User: My starting design is a 69-residue minibinder against the bacterial ribonuclease VapC. How does it sit?

Target: MIYLDTSALVKLVVREAETVALQTWIRLRAGETFFSSQLARVELVRAVKRAAPDHLDRARGVLAAVALLKIDDRILATAENLPPDVLRSLDAIHLATAFTYLSDVSAFVTYDVRLDEAARSLRIPVESPYLQER

Starting design: SEEEKIFEEAKEKLEEVLEKAKGKPVEEIKEELKKKLYLWSIGKEFDPDHPEKYEKAEEFIKEQIEKLK

This is the structural model for those sequences.
Amino acid sequence: MIYLDTSALVKLVVREAETVALQTWIRLRAGETFFSSQLARVELVRAVKRAAPDHLDRARGVLAAVALLKIDDRILATAENLPPDVLRSLDAIHLATAFTYLSDVSAFVTYDVRLDEAARSLRIPVESPYLQER
Amino acid sequence: SEEEKIFEEAKEKLEEVLEKAKGKPVEEIKEELKKKLYLWSIGKEFDPDHPEKYEKAEEFIKEQIEKLK
Repeated sequence: MIYLDTSALVKLVVREAETVALQTWIRLRAGETFFSSQLARVELVRAVKRAAPDHLDRARGVLAAVALLKIDDRILATAENLPPDVLRSLDAIHLATAFTYLSDVSAFVTYDVRLDEAARSLRIPVESPYLQER
Repeated sequence: SEEEKIFEEAKEKLEEVLEKAKGKPVEEIKEELKKKLYLWSIGKEFDPDHPEKYEKAEEFIKEQIEKLK
């Protein structure tokens, strides 16, 4: 399974420098299940409303094409205990969602530096297509 | 050609999805294929120069969805 955080989802909604590389990377892994948190539903829609409101239909389409996991008690408990202690609560929920299924996660896709660093410290496999294609 | 490479990739990856889905209800397989088709179509919309290079792959995926009935 492949986790896409909100920073990755935004690049599928609004064209950015990384968009073509990310889409190509996803296409090559079409046999995988792509998932995220229900938190991404809120974050993506709000980010798109601020930055590119004309793309709201695209944002809803992307959210419908990705499995959005409910933030259940197991994910909440994991999120409250994940290191490091400075991890933001919303970032902890993203990581906890992926960490709950770690044995099946082949990639955690993010472009957020704080999430990247935290995921690597937990030995979660991090990918950032475009940034790694130098 | 890049269209042919994209089509062959789609064919290979779709076969992997269908193989993993053996024994699942047809409606569940269709929903997974529709999700893949949507994510696939994003490349067409964000490639302003050559959207045609994704057309064979899109048609192939649509055909596989129709064959499931």

Expert: Binder helix 2 makes most of the contacts, lying across the target's Q23 and R27, the F34 strand and the helix carrying R58 and A65. Binder helix 1 meets target R27, L28 and the loop after them. Nothing here is measured: the structures and all effects on binding are a model's predictions.

User: What does Y38W+W40F do?

Expert: In helix 2, Y38 rests on target G61, V62 and A65, while W40 touches target R27 and has a backbone hydrogen bond with Q23. The variant is predicted to bind more tightly and becomes the parent sequence, the base for further mutations. W38 adds target R58, and F40 lies against target I26, R27 and A30. The smaller ring may fit that patch better, but neither mutation can be credited alone.

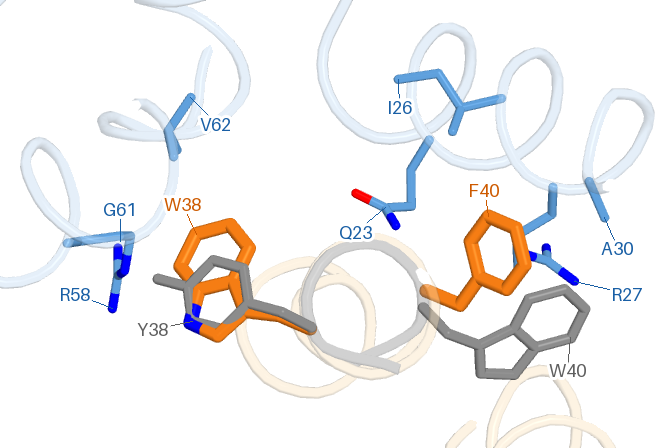
Y38W+W40F near target I26, R27, R58 and V62, with old side chains gray, new ones orange and target residues blue. Here and below, any dashes link polar atoms that lie close in one sampled model; only those that persist from model to model count as bonds in the text.

User: And V17W+K53G?

Expert: V17 in helix 1 touches target G31, and K53 in helix 3 has a backbone hydrogen bond with target R27. This variant ranks lower and is dropped. It has no reliable predicted pose; tryptophan might crowd the target loop, or glycine might loosen helix 3.

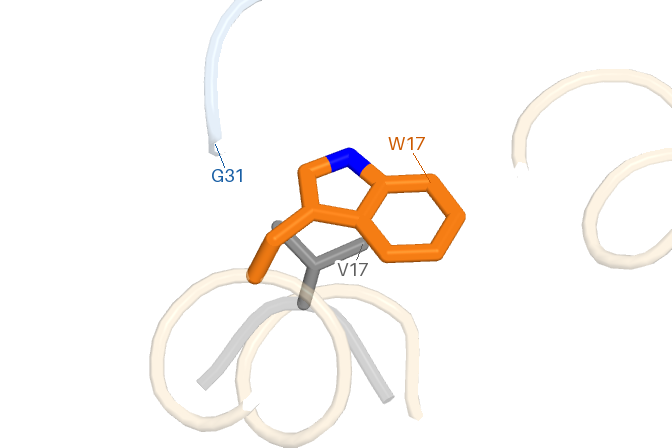
V17W beside target G31.

User: What about K36Q+E45Y?

Expert: Both sit in helix 2, where K36 hydrogen-bonds to the backbone of target A30 and E32, and E45 forms a salt bridge with target R58. The modelled interaction gets far weaker, so the parent sequence stays. The variant's placement is uncertain, and losing either charged side chain could be responsible.

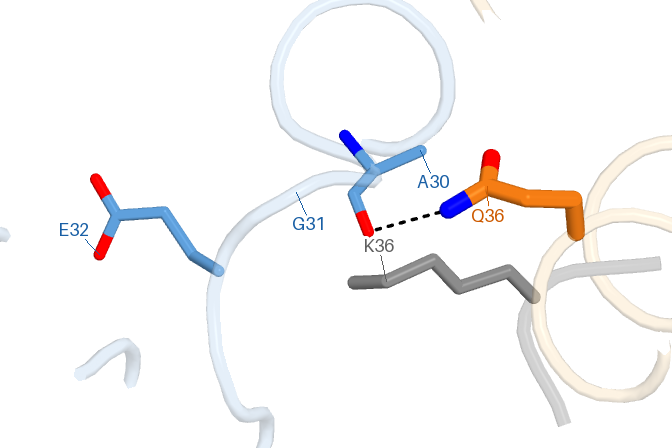
K36Q beside target A30, G31 and E32.

User: How does F40Y fare?

Expert: F40 lies against target I26, R27 and A30. Tyrosine is predicted to destabilize the complex and is not kept. No dependable pose emerges, but the added hydroxyl may be costly to bury against a largely nonpolar patch.

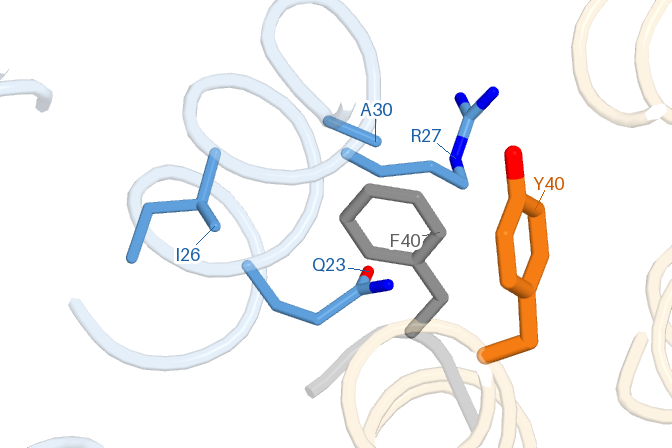
F40Y among target Q23, I26, R27 and A30.

User: What happens with W38L?

Expert: W38 covers target R58, G61, V62 and A65. The variant ranks far lower and is discarded. Its contacts are uncertain. Target G61 has no side chain and leaves a shallow surface that a broad ring probably covers better than branched leucine.

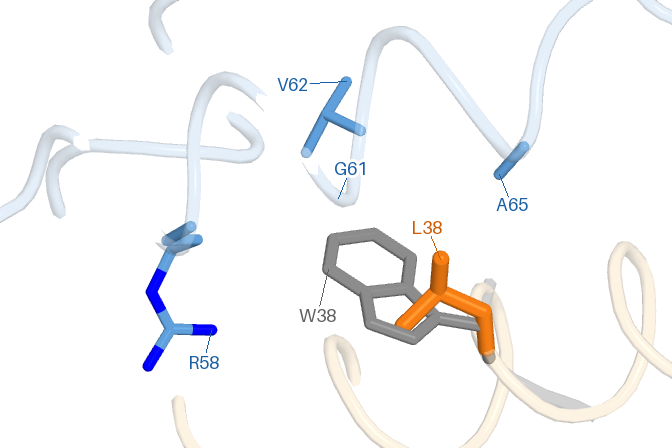
W38L facing target R58, G61, V62 and A65.

User: And F46D?

Expert: F46, at the end of helix 2, touches target L12, V13, R15, T19 and R58, with a backbone hydrogen bond to R15. The variant is predicted to bind far more tightly and becomes the parent sequence. D46 keeps that bond and the target T19 contact, and adds a hydrogen bond to target Q23 and a salt bridge with R58. A small acid probably suits these polar, positively charged neighbours better than a hydrophobic ring.

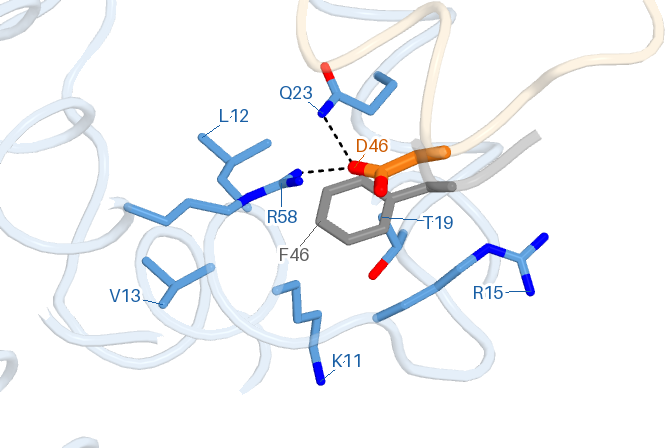
F46D among target R15, T19, Q23 and R58.

User: What does K13Q do?

Expert: K13, in helix 1, now forms a salt bridge with target E32. With glutamine, the modelled interaction gets much weaker, and the parent sequence is unchanged. Losing the charge pair may matter in this background, though there is no trustworthy pose to confirm it.

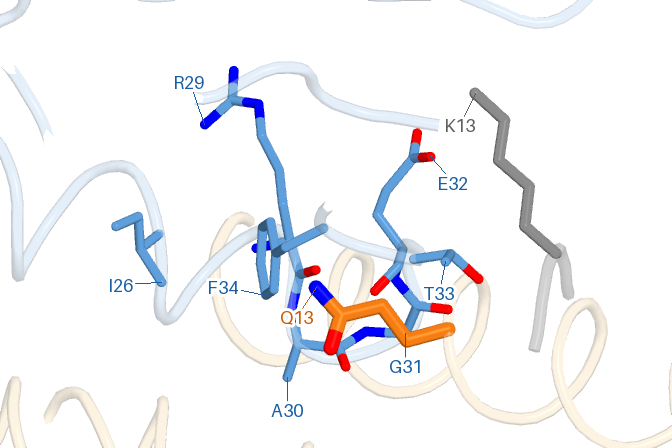
K13Q, laid onto the parent sequence's pose, near target A30, G31 and E32.

User: What if W38Y restores the original tyrosine?

Expert: W38 currently touches target R58, G61 and V62. The variant ranks about the same, so tryptophan stays. Y38 hydrogen-bonds to the backbone of target R58 and covers G61, V62 and A65, suggesting that either ring can serve this surface.

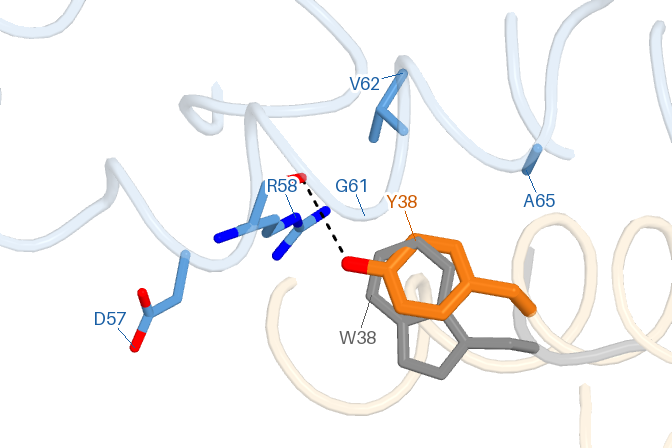
W38Y facing target R58, G61, V62 and A65.

User: How about A57M?

Expert: A57, in helix 3, only grazes target R27 and A30. Methionine is predicted to stabilize the complex and joins the parent sequence. M57 itself just brushes target A30, so its own contacts do not explain the gain. The effect may be indirect: binder F40 now reaches target F34, and helix 1 trades some contacts for others.

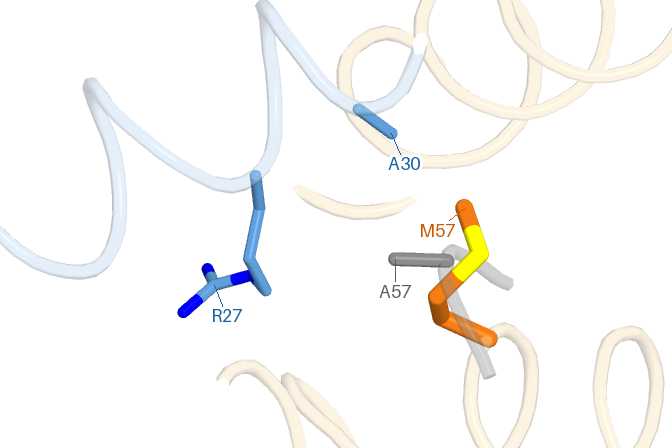
A57M near target R27 and A30.

User: And K36A?

Expert: K36 still bonds to the backbone of target A30 and E32. The variant is predicted to bind far more weakly and is dropped. It cannot be placed with confidence, but alanine has no amino group on its side chain to offer backbone carbonyls, so a key hold on the target loop is probably lost.

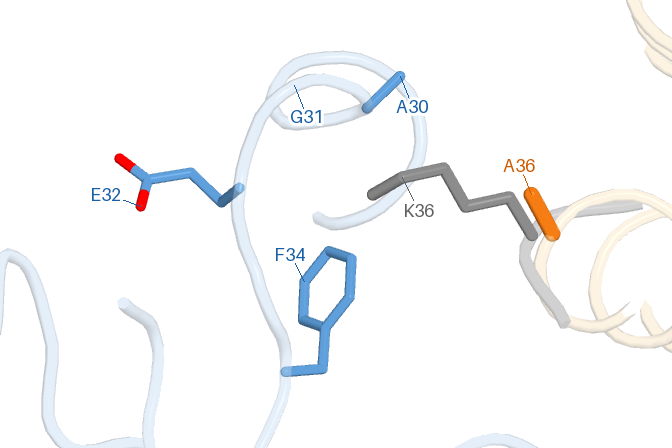
K36A, laid onto the parent sequence's pose, near target A30, G31, E32 and F34.

User: What does E3R do?

Expert: E3, near the start of helix 1, forms a salt bridge with target R27. The charge reversal ranks lower, so glutamate stays. R3 finds no lasting target contact, likely because an attraction to that arginine has become a repulsion.

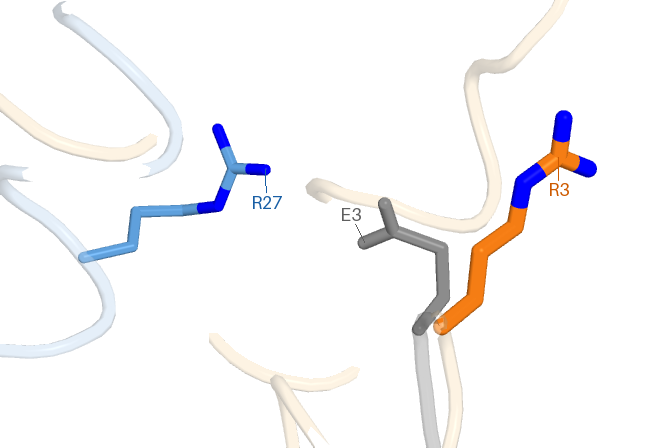
E3R beside target R27.

User: How does W38L fare on the current parent sequence?

Expert: Here W38 rests on target G61 and V62. Leucine is predicted to destabilize the complex greatly and is again rejected. L38 touches target A64 and A65 instead, while binder F40 loses target I26 and F34. Without the ring, helix 2 seems to sit differently.

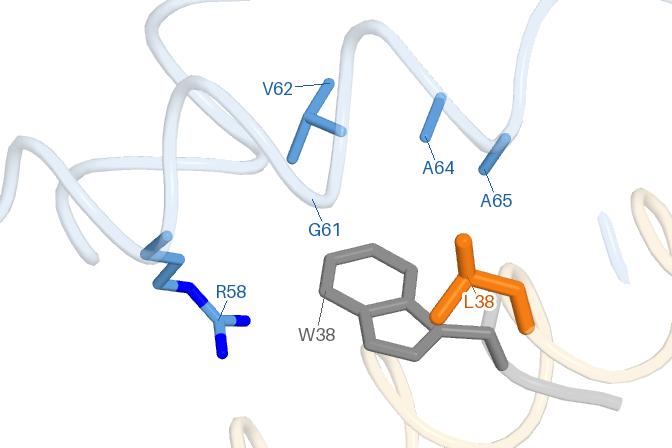
W38L near target G61, V62, A64 and A65.

User: What about L39M+Y54T?

Expert: L39 in helix 2 nestles against target I26 and F34. Y54 in helix 3 hydrogen-bonds to target Q23 and leans on R27. The modelled interaction gets far weaker, and neither mutation is kept. M39 trades target F34 for A65, while T54 keeps target R27 but loses the Q23 bond. Either loss could contribute, as could the vanished salt bridge between binder E3 and target R27.

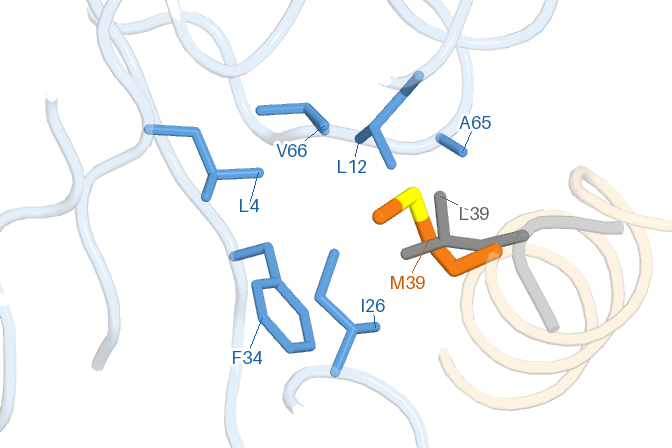
L39M among target I26, F34 and A65.

User: And K36I+I42V?

Expert: K36 holds the target backbone at A30 and E32, and I42, further along helix 2, touches target R58. The pair ranks far lower and is discarded. No reliable pose is available. Isoleucine cannot make lysine's side-chain hydrogen bonds, which fits the K36A result, but I42V may also play a part.

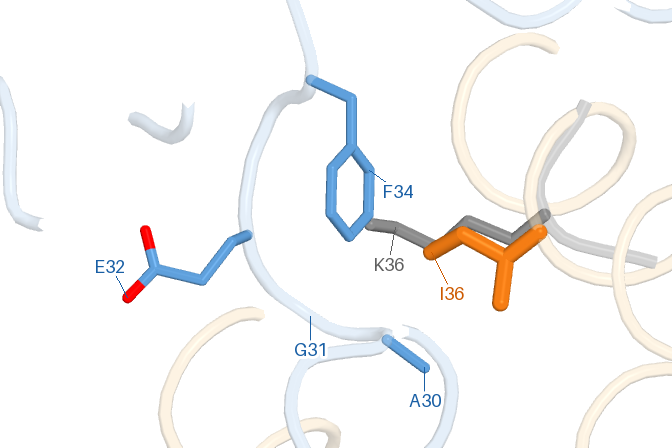
K36I beside target A30, G31, E32 and F34.

User: What happens with E45L?

Expert: E45 pairs with the charge of target R58. This variant is predicted to bind more weakly, so the parent sequence stands. L45 hardly reaches that arginine, and binder Y54 loses its hydrogen bond to target Q23. The missing salt bridge is the likely cause.

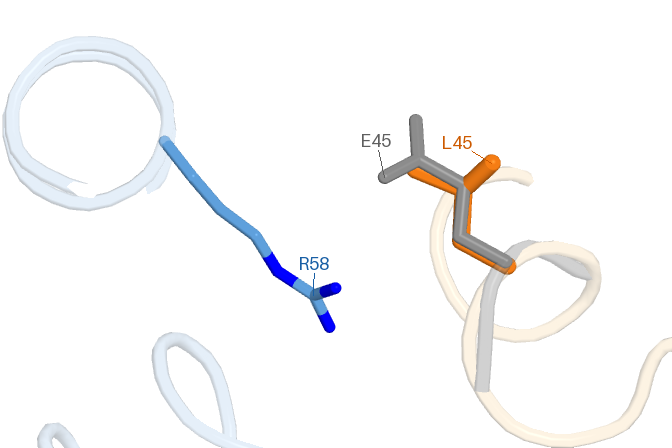
E45L beside target R58.

User: What does K13Q+W38Y do?

Expert: K13 now only skims target L28 and G31, and W38 rests on target G61 and V62. The modelled interaction gets stronger, and both mutations are kept. Q13 hydrogen-bonds to the backbone of target L28, A30 and G31 and touches R29. Y38 bonds to the backbone of target R58 and covers G61, V62 and A65. Unlike before, K13 has no salt bridge to lose, which may explain why glutamine is now acceptable. Neither mutation appears alone on this parent sequence, so the credit cannot be divided.

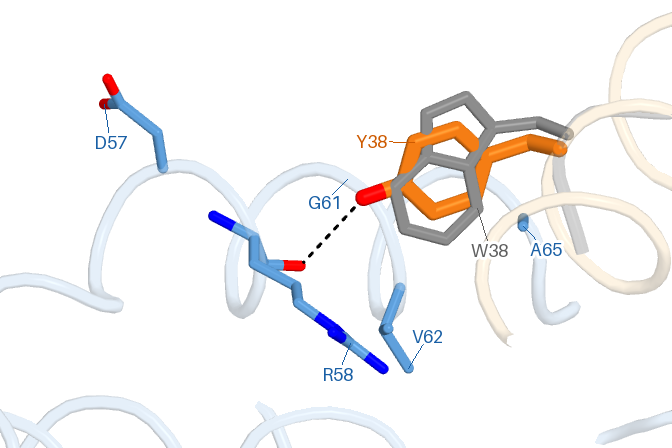
W38Y against target R58, G61, V62 and A65.

User: Which design ranks highest overall?

Expert: That variant does, and it is predicted to bind far more tightly than the start, with a confidently modelled interface. It carries K13Q+W40F+F46D+A57M, with position 38 back at tyrosine.

Final design: SEEEKIFEEAKEQLEEVLEKAKGKPVEEIKEELKKKLYLFSIGKEDDPDHPEKYEKMEEFIKEQIEKLK

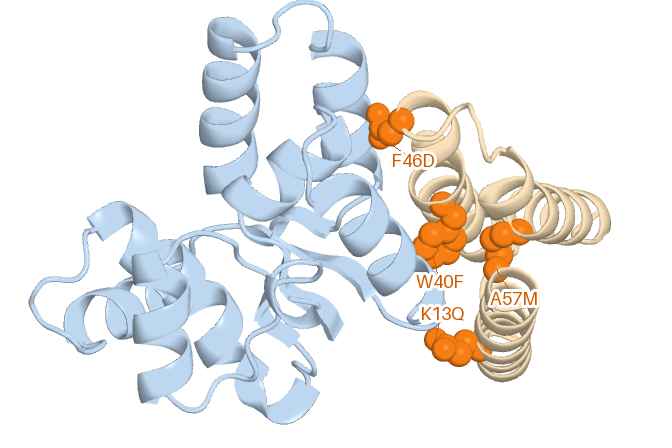
The final complex, with the target pale blue, the binder pale orange and side chains that differ from the start as orange spheres.

User: So what does this target want from a binder?

Expert: The predictions favor a helix 2 with a hydrophobic middle and charged anchors on either side. In the middle, they favor tyrosine or tryptophan at binder position 38 over target G61 and V62, and phenylalanine at 40 against target I26, R27 and A30. The anchors are binder K36, bonding to the target loop's backbone, and the acids E45 and D46, both facing target R58.

Around that core, an acid at binder position 3 suits target R27, and methionine at 57 helps for unclear reasons. Glutamine at binder position 13 can bond to the target loop, but its value depends on the surrounding sequence. Binder L39 and Y54 look worth keeping, though they are only changed together.

The predictions argue against leucine at 38, tyrosine at 40, replacing K36, and removing the acids that pair with the target's arginines.